Side-chain swaps in an antibody against a DprA winged helix protein

The target is a DprA winged helix domain-containing protein, with this sequence: MKIPSKVNSFSDSVIALFAPILEKLEERDMTPHELLEATRTKVSEISIFLDALDCLYKLGQIEIPDGTEVLHYVKADNMREV

The starting antibody Fv: VH: QVQLVQSGAEVKKPGASVKVSCKASGYTFTDYYMHWVRQAPGQGLEWMGYIDAEDGETSYHQNFKDRVTMTRDTSISTAYMELSRLRSDDTAVYYCAREGTDEYYFIGMDIWGQGTTVTVSS VL: DIVMSQSPSSLSASVGDRVTITCKSSQSPGSPILALRTLAWYQQKPGKSPKLLIYWTFLLQSGVPDRFSGSGSGTDFTLTISSLQPEDFATYYCQQDRKGITFGQGTKLEIK

Predicted complex (target, then binder):
Amino acid sequence: MKIPSKVNSFSDSVIALFAPILEKLEERDMTPHELLEATRTKVSEISIFLDALDCLYKLGQIEIPDGTEVLHYVKADNMREV
Amino acid sequence: QVQLVQSGAEVKKPGASVKVSCKASGYTFTDYYMHWVRQAPGQGLEWMGYIDAEDGETSYHQNFKDRVTMTRDTSISTAYMELSRLRSDDTAVYYCAREGTDEYYFIGMDIWGQGTTVTVSS
Amino acid sequence: DIVMSQSPSSLSASVGDRVTITCKSSQSPGSPILALRTLAWYQQKPGKSPKLLIYWTFLLQSGVPDRFSGSGSGTDFTLTISSLQPEDFATYYCQQDRKGITFGQGTKLEIK
């Protein structure tokens, strides 16, 4: 895949989206598209938004409940074991 | 005005080869991958492979790898697809299509040629 | 190859109808979030080249009317046309790009 010439600033831009994303998901569960629209003013590039979602998913901060298309915030006070 | 213009229709006999050209304009040819996709009459889309226009590196679908050769000429911004040992079931419309890009990720085939009809008959 | 199964194979509808077309992949290419980046939708009218409508599951390509929308996660994806227009009668294909490139078999949308 050929990449346009632009500065690679993944970690700073991705991490900056964590709080806005989790704040919206705390209000209600949203599809990725709904969440993008709710955070649009904070999102400079949609690829960074999707990277932020993947990071939050791998960190266990969000999940996709079985049988749904929505993202759900996994709050810390619900984590007990492992 | 980004466009891909393909060579004209071809009629071939079984066992022959066909070479279809795809001339790019309106963008930097070497910055993009070029895909080839065919469509038999009344059928769906079948991906054949791609070429990196910059260095000429190719990747072919397993069904075609023994018979297809994809090349390009960067001096005239033109990609080529050659299919050898033609059979009657190779009768199809052959498309070139540019791979779209967004920084690190594939975003689909955003520009398509008009198609080249290749008919293989005895 | 990952198999992309579209449903229905064909469908008749009237102008103004809401239309839903589905696409299932035979396996997820990774996390359900990463799967969002692998899915595109194309429209093809008779005698014409395919036209990219949607990429990354839900993002509209430039110039595509907002009556088109996409959704899905994991292995299950949907294209929706909210209010069908005369120019929308066409064949629609989904495509994945995670393990090689494969297209769905197509869904033909016809005028009732």

All structures and binding effects described here are computed, and none has been measured.

1. What happens when L:L34H and L:R37I are made together? (H: and L: mark the heavy and light chains, target residues have no prefix, and each chain is numbered sequentially.) In CDR-L1, L:Leu34 rests on target Asp54, while L:Arg37 forms a salt bridge with Asp51, touches Leu50 and hydrogen-bonds to the Ser47 backbone. The pair is predicted to diminish binding, so the starting design remains the reference, the best so far on which each trial builds. No reliable bound structure emerges. Losing arginine's charge and hydrogen bonding is a plausible cause, though the histidine may also contribute.

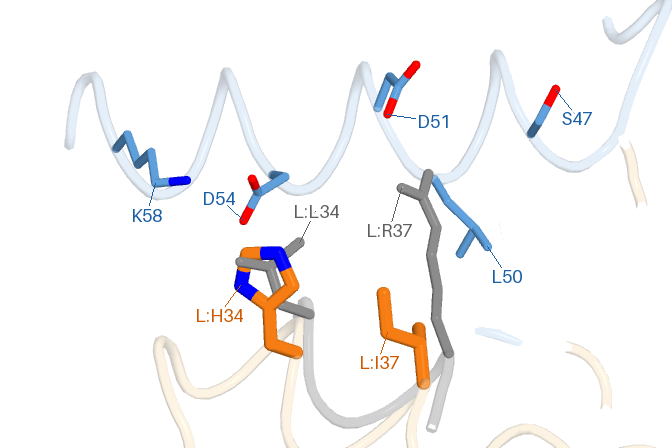
L:R37I and L:L34H near target Ser47, Leu50, Asp51 and Asp54, with old side chains gray, new ones orange and target residues blue. Here and below, any dashes link polar atoms that lie close in one sampled model; the text follows the consensus of the predictions, so the two can differ.

2. How does H:E103Y fare? H:Glu103, in CDR-H3, makes a salt bridge with target Lys6 but also sits near the like charge of Glu45. Predicted binding is about the same, and the reference stays. The tyrosine lies against Glu45 and Ser47, so new packing may offset the lost salt bridge. Repulsion may also persist, since H:Asp102 now approaches Glu45.

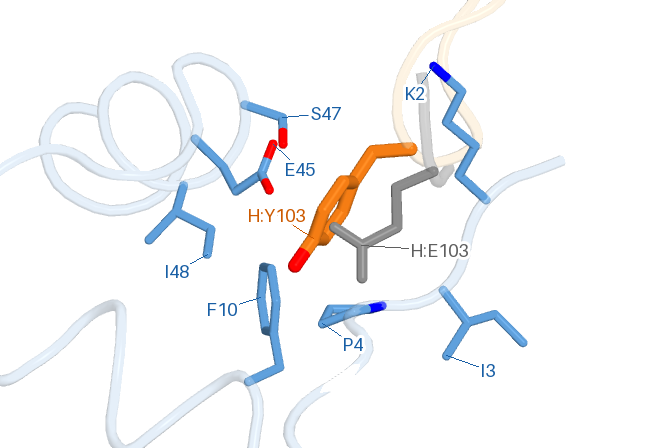
H:E103Y with nearby target residues including Phe10, Glu45 and Ser47.

3. What about H:Y32D in CDR-H1 together with H:F106W in CDR-H3? Neither original residue has a lasting contact with the target. The swaps are predicted to be harmless but offer no gain, and both are dropped. The replacements also fail to settle against the target, which probably explains why even an added charge matters little.

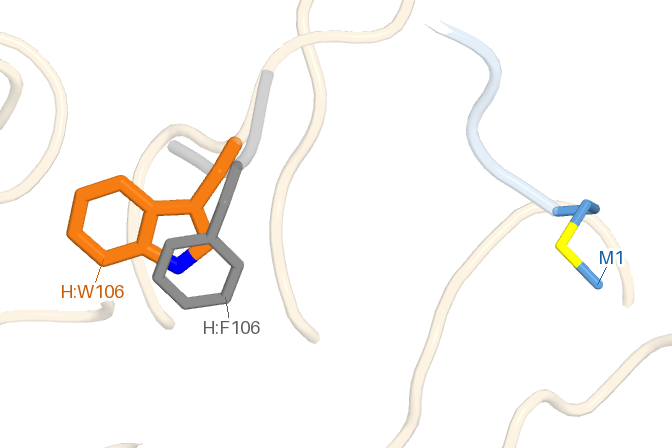
H:F106W beside target Met1.

4. Does pairing H:Y104T with H:F106Y change anything? In CDR-H3, H:Tyr104 only grazes target Ile3, and H:Phe106 has no regular partner. Binding is predicted to hold level, leaving the reference in place. The threonine still grazes Ile3, the new tyrosine meets Met1, and the L:Gly72 backbone gains a hydrogen bond to Glu69. These additions on target loops apparently count for little here.

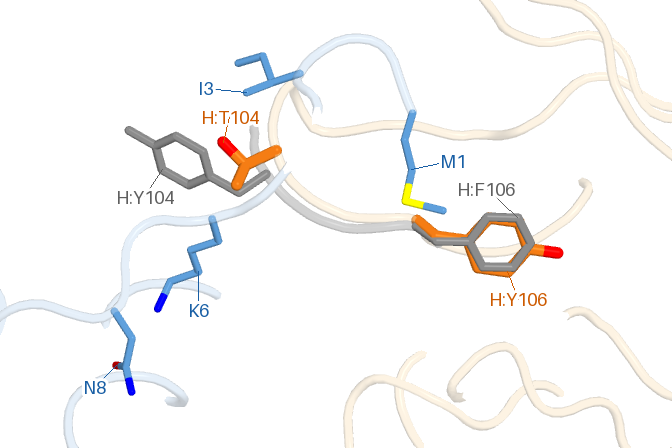
H:Y104T and H:F106Y near target Met1, Ile3, Lys6 and Asn8.

5. What does H:F106W do alone, enlarging a ring that has no steady hold on the target? It is predicted to be neutral and is not kept. The tryptophan finds no stable partner either. Elsewhere, L:Phe58 gains contact with Leu50 while H:Tyr105 loses its hydrogen bond to Asp51, shifts that may roughly cancel.

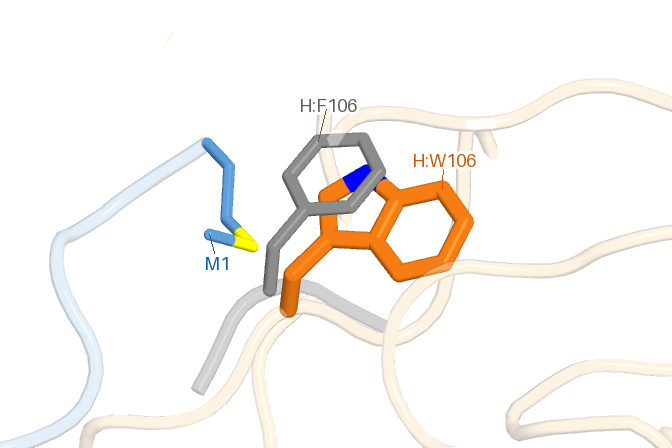
The single swap H:F106W, with target Met1.

6. How does H:E103F compare, replacing the glutamate between target Lys6 and Glu45 with a nonpolar ring? Predicted binding is essentially unchanged, so the glutamate stays. The phenylalanine settles against Phe10, Ser47 and Ile48. An attraction and a repulsion disappear together, and the new packing seems to leave the balance where it was.

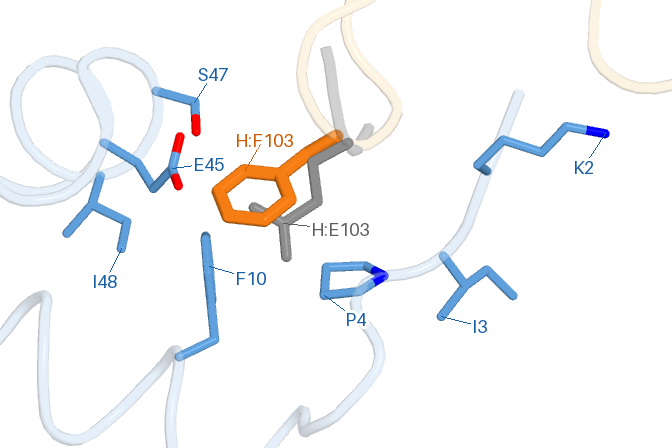
H:E103F among target residues including Phe10, Ser47 and Ile48.

7. What follows from H:F106L, which trades the unengaged ring for a smaller, branched side chain? The swap is predicted to be harmless, without displacing the reference. Leucine brushes target Met1, Lys2 and Ile3, while H:Glu103 gains contact with Glu45 and hydrogen bonds to the backbones of Ile46 and Ser47. These bring no evident benefit, and the variants together suggest that position H:106 bears little load.

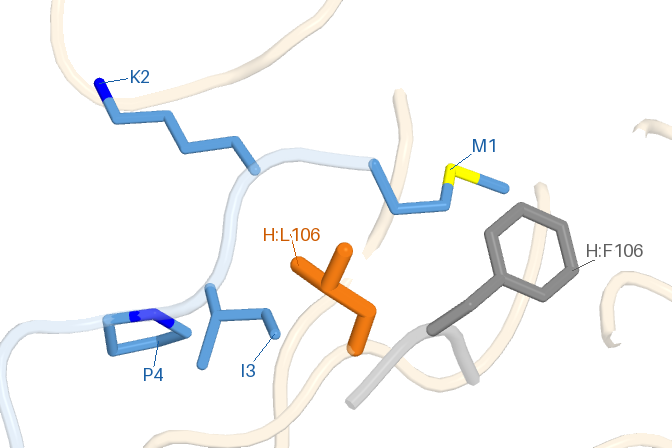
H:F106L near target Met1, Lys2, Ile3 and Pro4.

8. What if H:E103D shortens the acid that pairs with target Lys6 and lies near Glu45? The prediction is again about even, and the swap is set aside. Aspartate gives up the salt bridge, stays near Glu45, and touches and hydrogen-bonds to Ser47. H:Tyr105 loses its bond to Asp51. One set of polar contacts may simply be standing in for another.

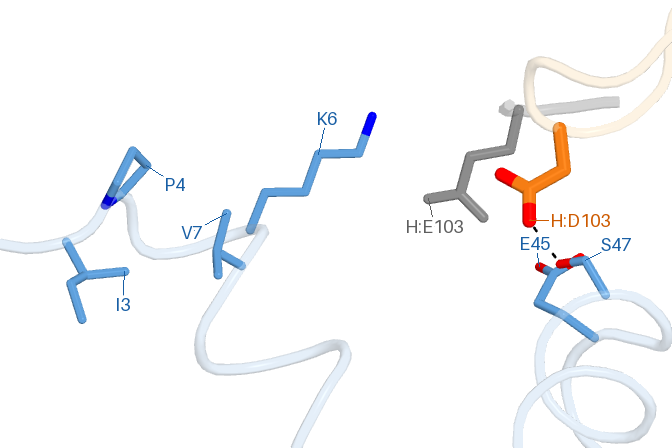
H:E103D with target residues including Lys6, Glu45 and Ser47.

9. What is the effect of L:P32G in CDR-L1, where the proline sits against target Tyr57 and Ile64? It is predicted to be harmful, and the proline is retained. Glycine hardly reaches either residue, although L:Ser73 picks up contact with Ile64. The proline ring probably supplies a snug nonpolar fit, and it may also restrain a loop that glycine leaves more flexible.

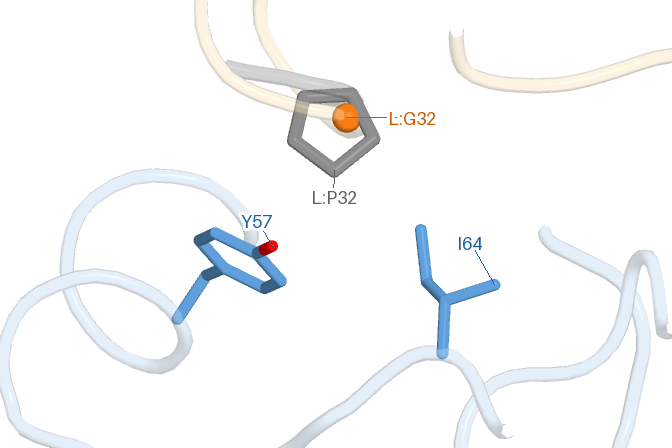
L:P32G opposite target Tyr57 and Ile64.

10. How do L:L36V and L:L59F perform together? L:Leu36 in CDR-L1 touches the target's Pro32, and L:Leu59 in CDR-L2 touches Ile46. This pair is predicted to diminish binding sharply and is discarded. The bound arrangement is too uncertain to show new contacts. Phenylalanine might crowd Ile46, or valine might fall short of its partner, but the trial cannot separate these possibilities.

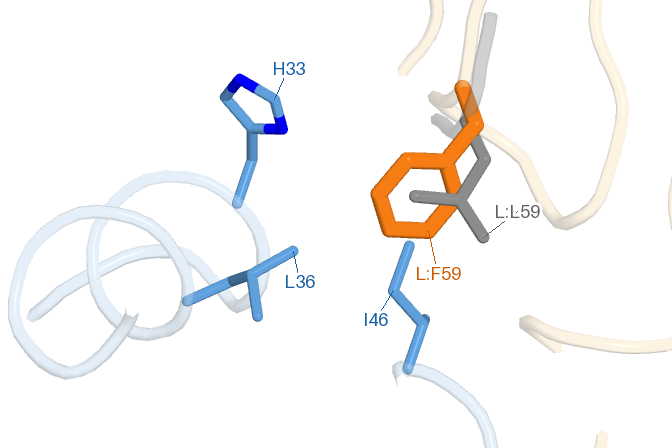
L:L59F near target His33, Leu36 and Ile46.

11. Where does H:E103L lead, removing the charge beside target Lys6 and Glu45 without adding a ring? Binding is expected to stay much the same, and the reference stands. Leucine rests on Phe10. With acidic, aromatic and aliphatic residues all faring alike, the Lys6 salt bridge looks dispensable.

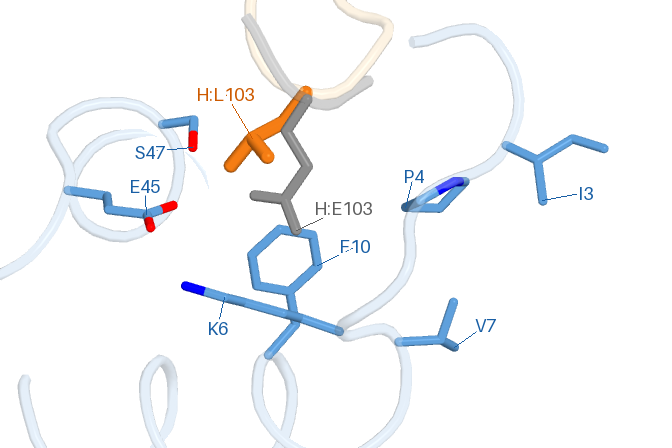
H:E103L with target residues including Lys6, Phe10 and Glu45.

12. Does H:T30Q matter, at a CDR-H1 threonine with no persistent target contact? It is predicted to make no real difference and is not carried forward. The longer glutamine also stays unengaged, probably because this position lies too far from the target.

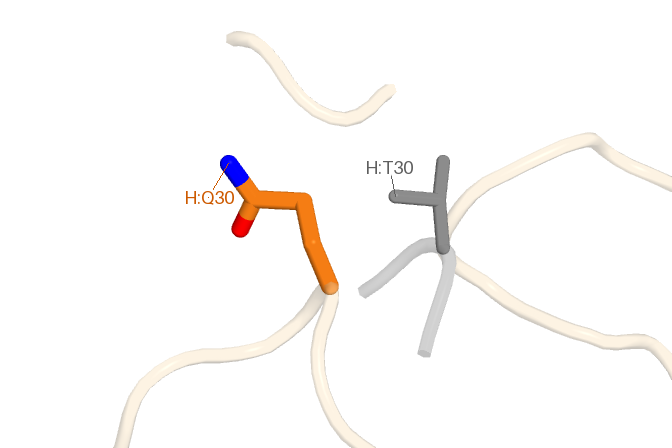
H:T30Q, with no target residue close enough to show.

13. What comes of L:S31N, at a CDR-L1 serine that hydrogen-bonds to target Asp54? The swap is predicted to boost binding, and this design becomes the reference. Asparagine keeps the bond and also reaches Tyr57. Elsewhere, L:Ile33 gains contact with Ile64, H:Tyr104 meets Pro4, and the hydrogen bond to Glu69 passes from L:Ser71 to the L:Gly72 backbone. The larger amide likely helps by covering more of the target helix while preserving the polar link.

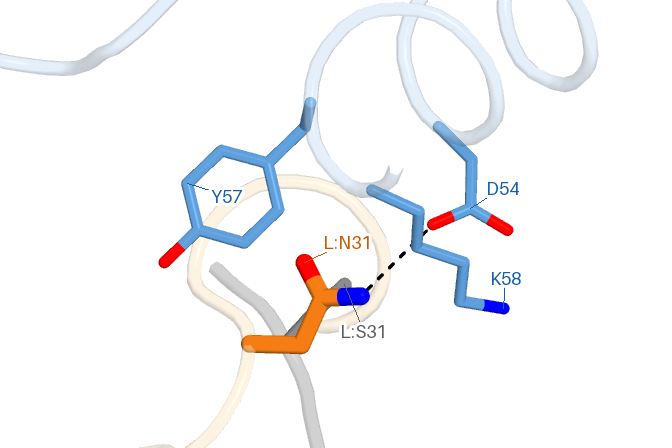
L:S31N beside target Asp54, Tyr57 and Lys58.

14. How does the new reference respond to L:P32W, which replaces the proline on target Tyr57 and Ile64 with a large aromatic? Predicted binding falls steeply, so the swap is rejected. Tryptophan keeps Ile64 but loses Tyr57. The bond from L:Gly72 to Glu69 also goes, although H:Glu103 gains one to Ser47. Since glycine is also unfavorable, this site seems to need proline's compact shape or its rigid backbone.

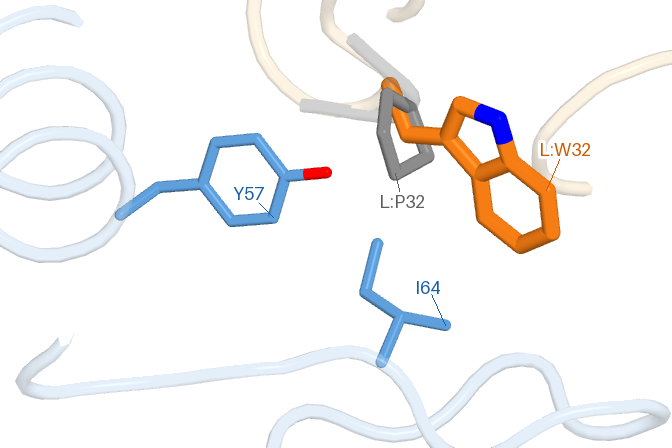
L:P32W with target Tyr57 and Ile64.

15. What happens when L:L34A trims the CDR-L1 leucine resting on target Asp54? This is predicted to be helpful, and it joins L:S31N in the reference. Alanine makes only glancing contact with Asp54, and nothing new forms, so the contacts alone do not explain the gain. Perhaps a bulky nonpolar group is a poor neighbor for a carboxylate that prefers water or polar partners.

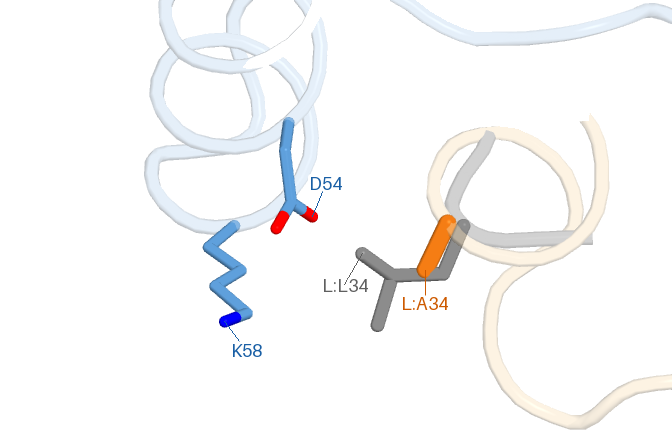
L:L34A near target Asp54 and Lys58.

16. What does H:E99I do in combination with L:P32W? H:Glu99 in CDR-H3 has no consistent target partner, while L:Pro32 still lies on Tyr57 and Ile64. The combination is predicted to be very harmful, and neither swap is kept. Isoleucine remains unengaged, and tryptophan again holds only Ile64. L:Trp56 loses Ile46, H:Asp102 nears the like-charged Glu45, and H:Phe106 meets Lys2. Trial 14 suggests that L:P32W is enough to explain the drop, leaving the effect of H:E99I unknown.

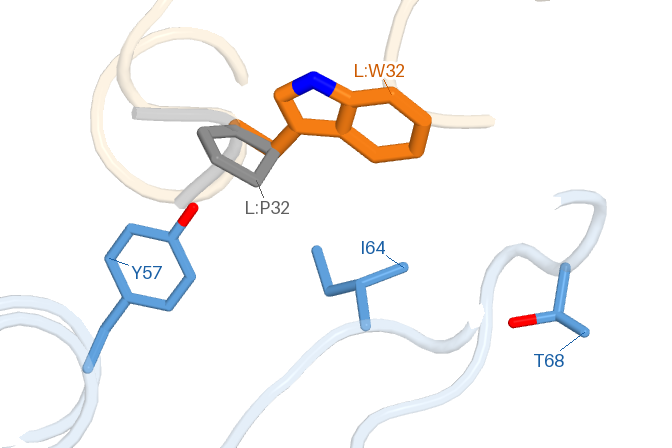
L:P32W near target Tyr57, Ile64 and Thr68.

17. How do L:T38E and L:L59V work out? L:Thr38 in CDR-L1 has no settled target contact, and L:Leu59 in CDR-L2 leans on Ile46. Together the swaps are predicted to boost binding, and both enter the reference. The glutamate just reaches Lys6, while valine maintains contact with Ile46. L:Ser73 also meets Ile64, and H:Asp102 moves near Glu45. A loose attraction to Lys6 or a neater fit for valine could be responsible, but neither swap is tested alone.

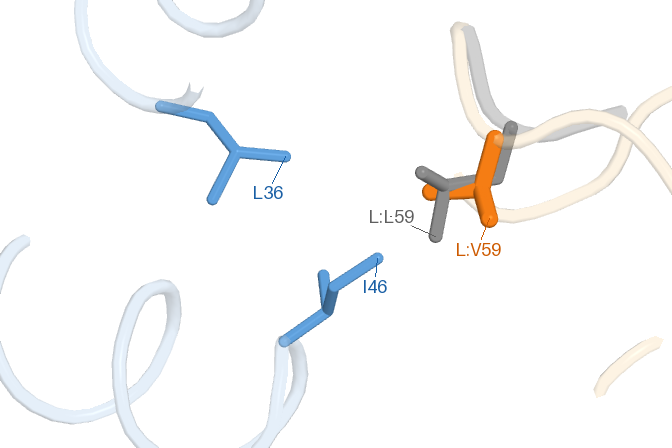
L:L59V beside target Leu36 and Ile46.

18. What results from H:T101Y with L:F58Q? H:Thr101 in CDR-H3 skims target Met1, while L:Phe58 in CDR-L2 lies against the target's Pro32, His33 and Leu50. The pair is predicted to diminish binding greatly, so the reference is unchanged. Tyrosine contacts Lys2. Glutamine retains target Pro32 and His33 and hydrogen-bonds to the His33 backbone, but loses Leu50. Framework contacts also vanish, from L:Gly72 to Glu69 and from L:Ser73 to Ile64 and Thr68. A polar amide may be a poor substitute for the ring on this largely nonpolar patch, though H:T101Y could share the blame.

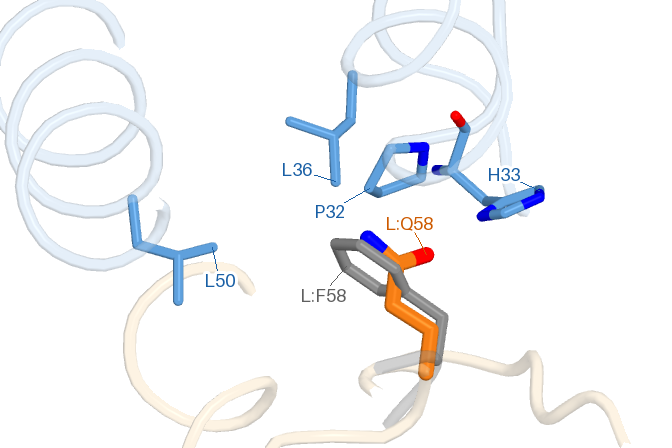
L:F58Q with target Pro32, His33, Leu36 and Leu50.

The best design overall carries L:S31N, L:L34A, L:T38E and L:L59V. It is predicted to bind far better than the start, and its interface is modelled with confidence.

Its sequence: VH: QVQLVQSGAEVKKPGASVKVSCKASGYTFTDYYMHWVRQAPGQGLEWMGYIDAEDGETSYHQNFKDRVTMTRDTSISTAYMELSRLRSDDTAVYYCAREGTDEYYFIGMDIWGQGTTVTVSS VL: DIVMSQSPSSLSASVGDRVTITCKSSQSPGNPIAALRELAWYQQKPGKSPKLLIYWTFVLQSGVPDRFSGSGSGTDFTLTISSLQPEDFATYYCQQDRKGITFGQGTKLEIK

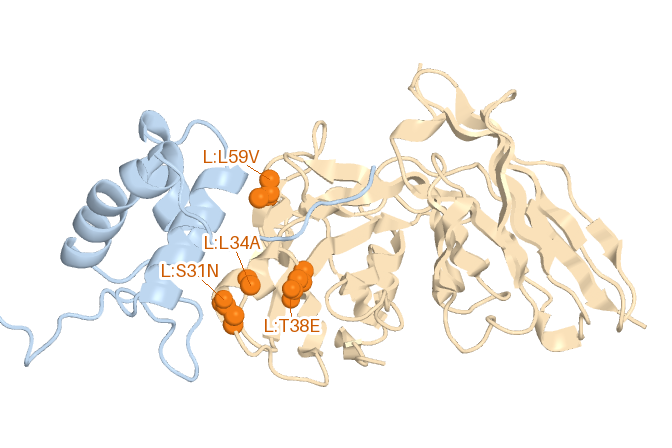
The final complex, with the target pale blue, the antibody pale orange and side chains that differ from the start as orange spheres.

For this target, the predictions favor an interface carried mainly by the light chain against the target's helices. In CDR-L1, that means proline at L:32 against Tyr57 and Ile64, the nonpolar L:Ile33 beside it, and asparagine at L:31 to bond with Asp54 while touching Tyr57. Alanine is preferred to leucine at L:34, and the long, positive L:Arg37 pairs with Asp51. In CDR-L2, the aromatic L:Trp56 covers Ile46, Ser47 and Leu50, while L:Phe58 spans the target's Pro32, His33 and Leu50. Valine at L:59 and glutamate at L:38 are favored as a pair.

Around this core, framework residues L:71 to L:73 hold the loop containing Glu69, H:Tyr105 bonds to Asp51, and H:Asp52 pairs with Lys2. Like L:Ile33 and L:Trp56, these are never swapped, so their roles rest on the modelled structure.

The predictions argue most directly against glycine or tryptophan at L:32. Paired swaps also suggest caution about removing the charge at L:37 or the ring at L:58, and about shortening L:36 while enlarging L:59. Positions H:30, H:103 and H:106 tolerate every swap tried without predicted gain. What the predictions favor is a close match of side-chain size and polarity where the light chain meets the helices.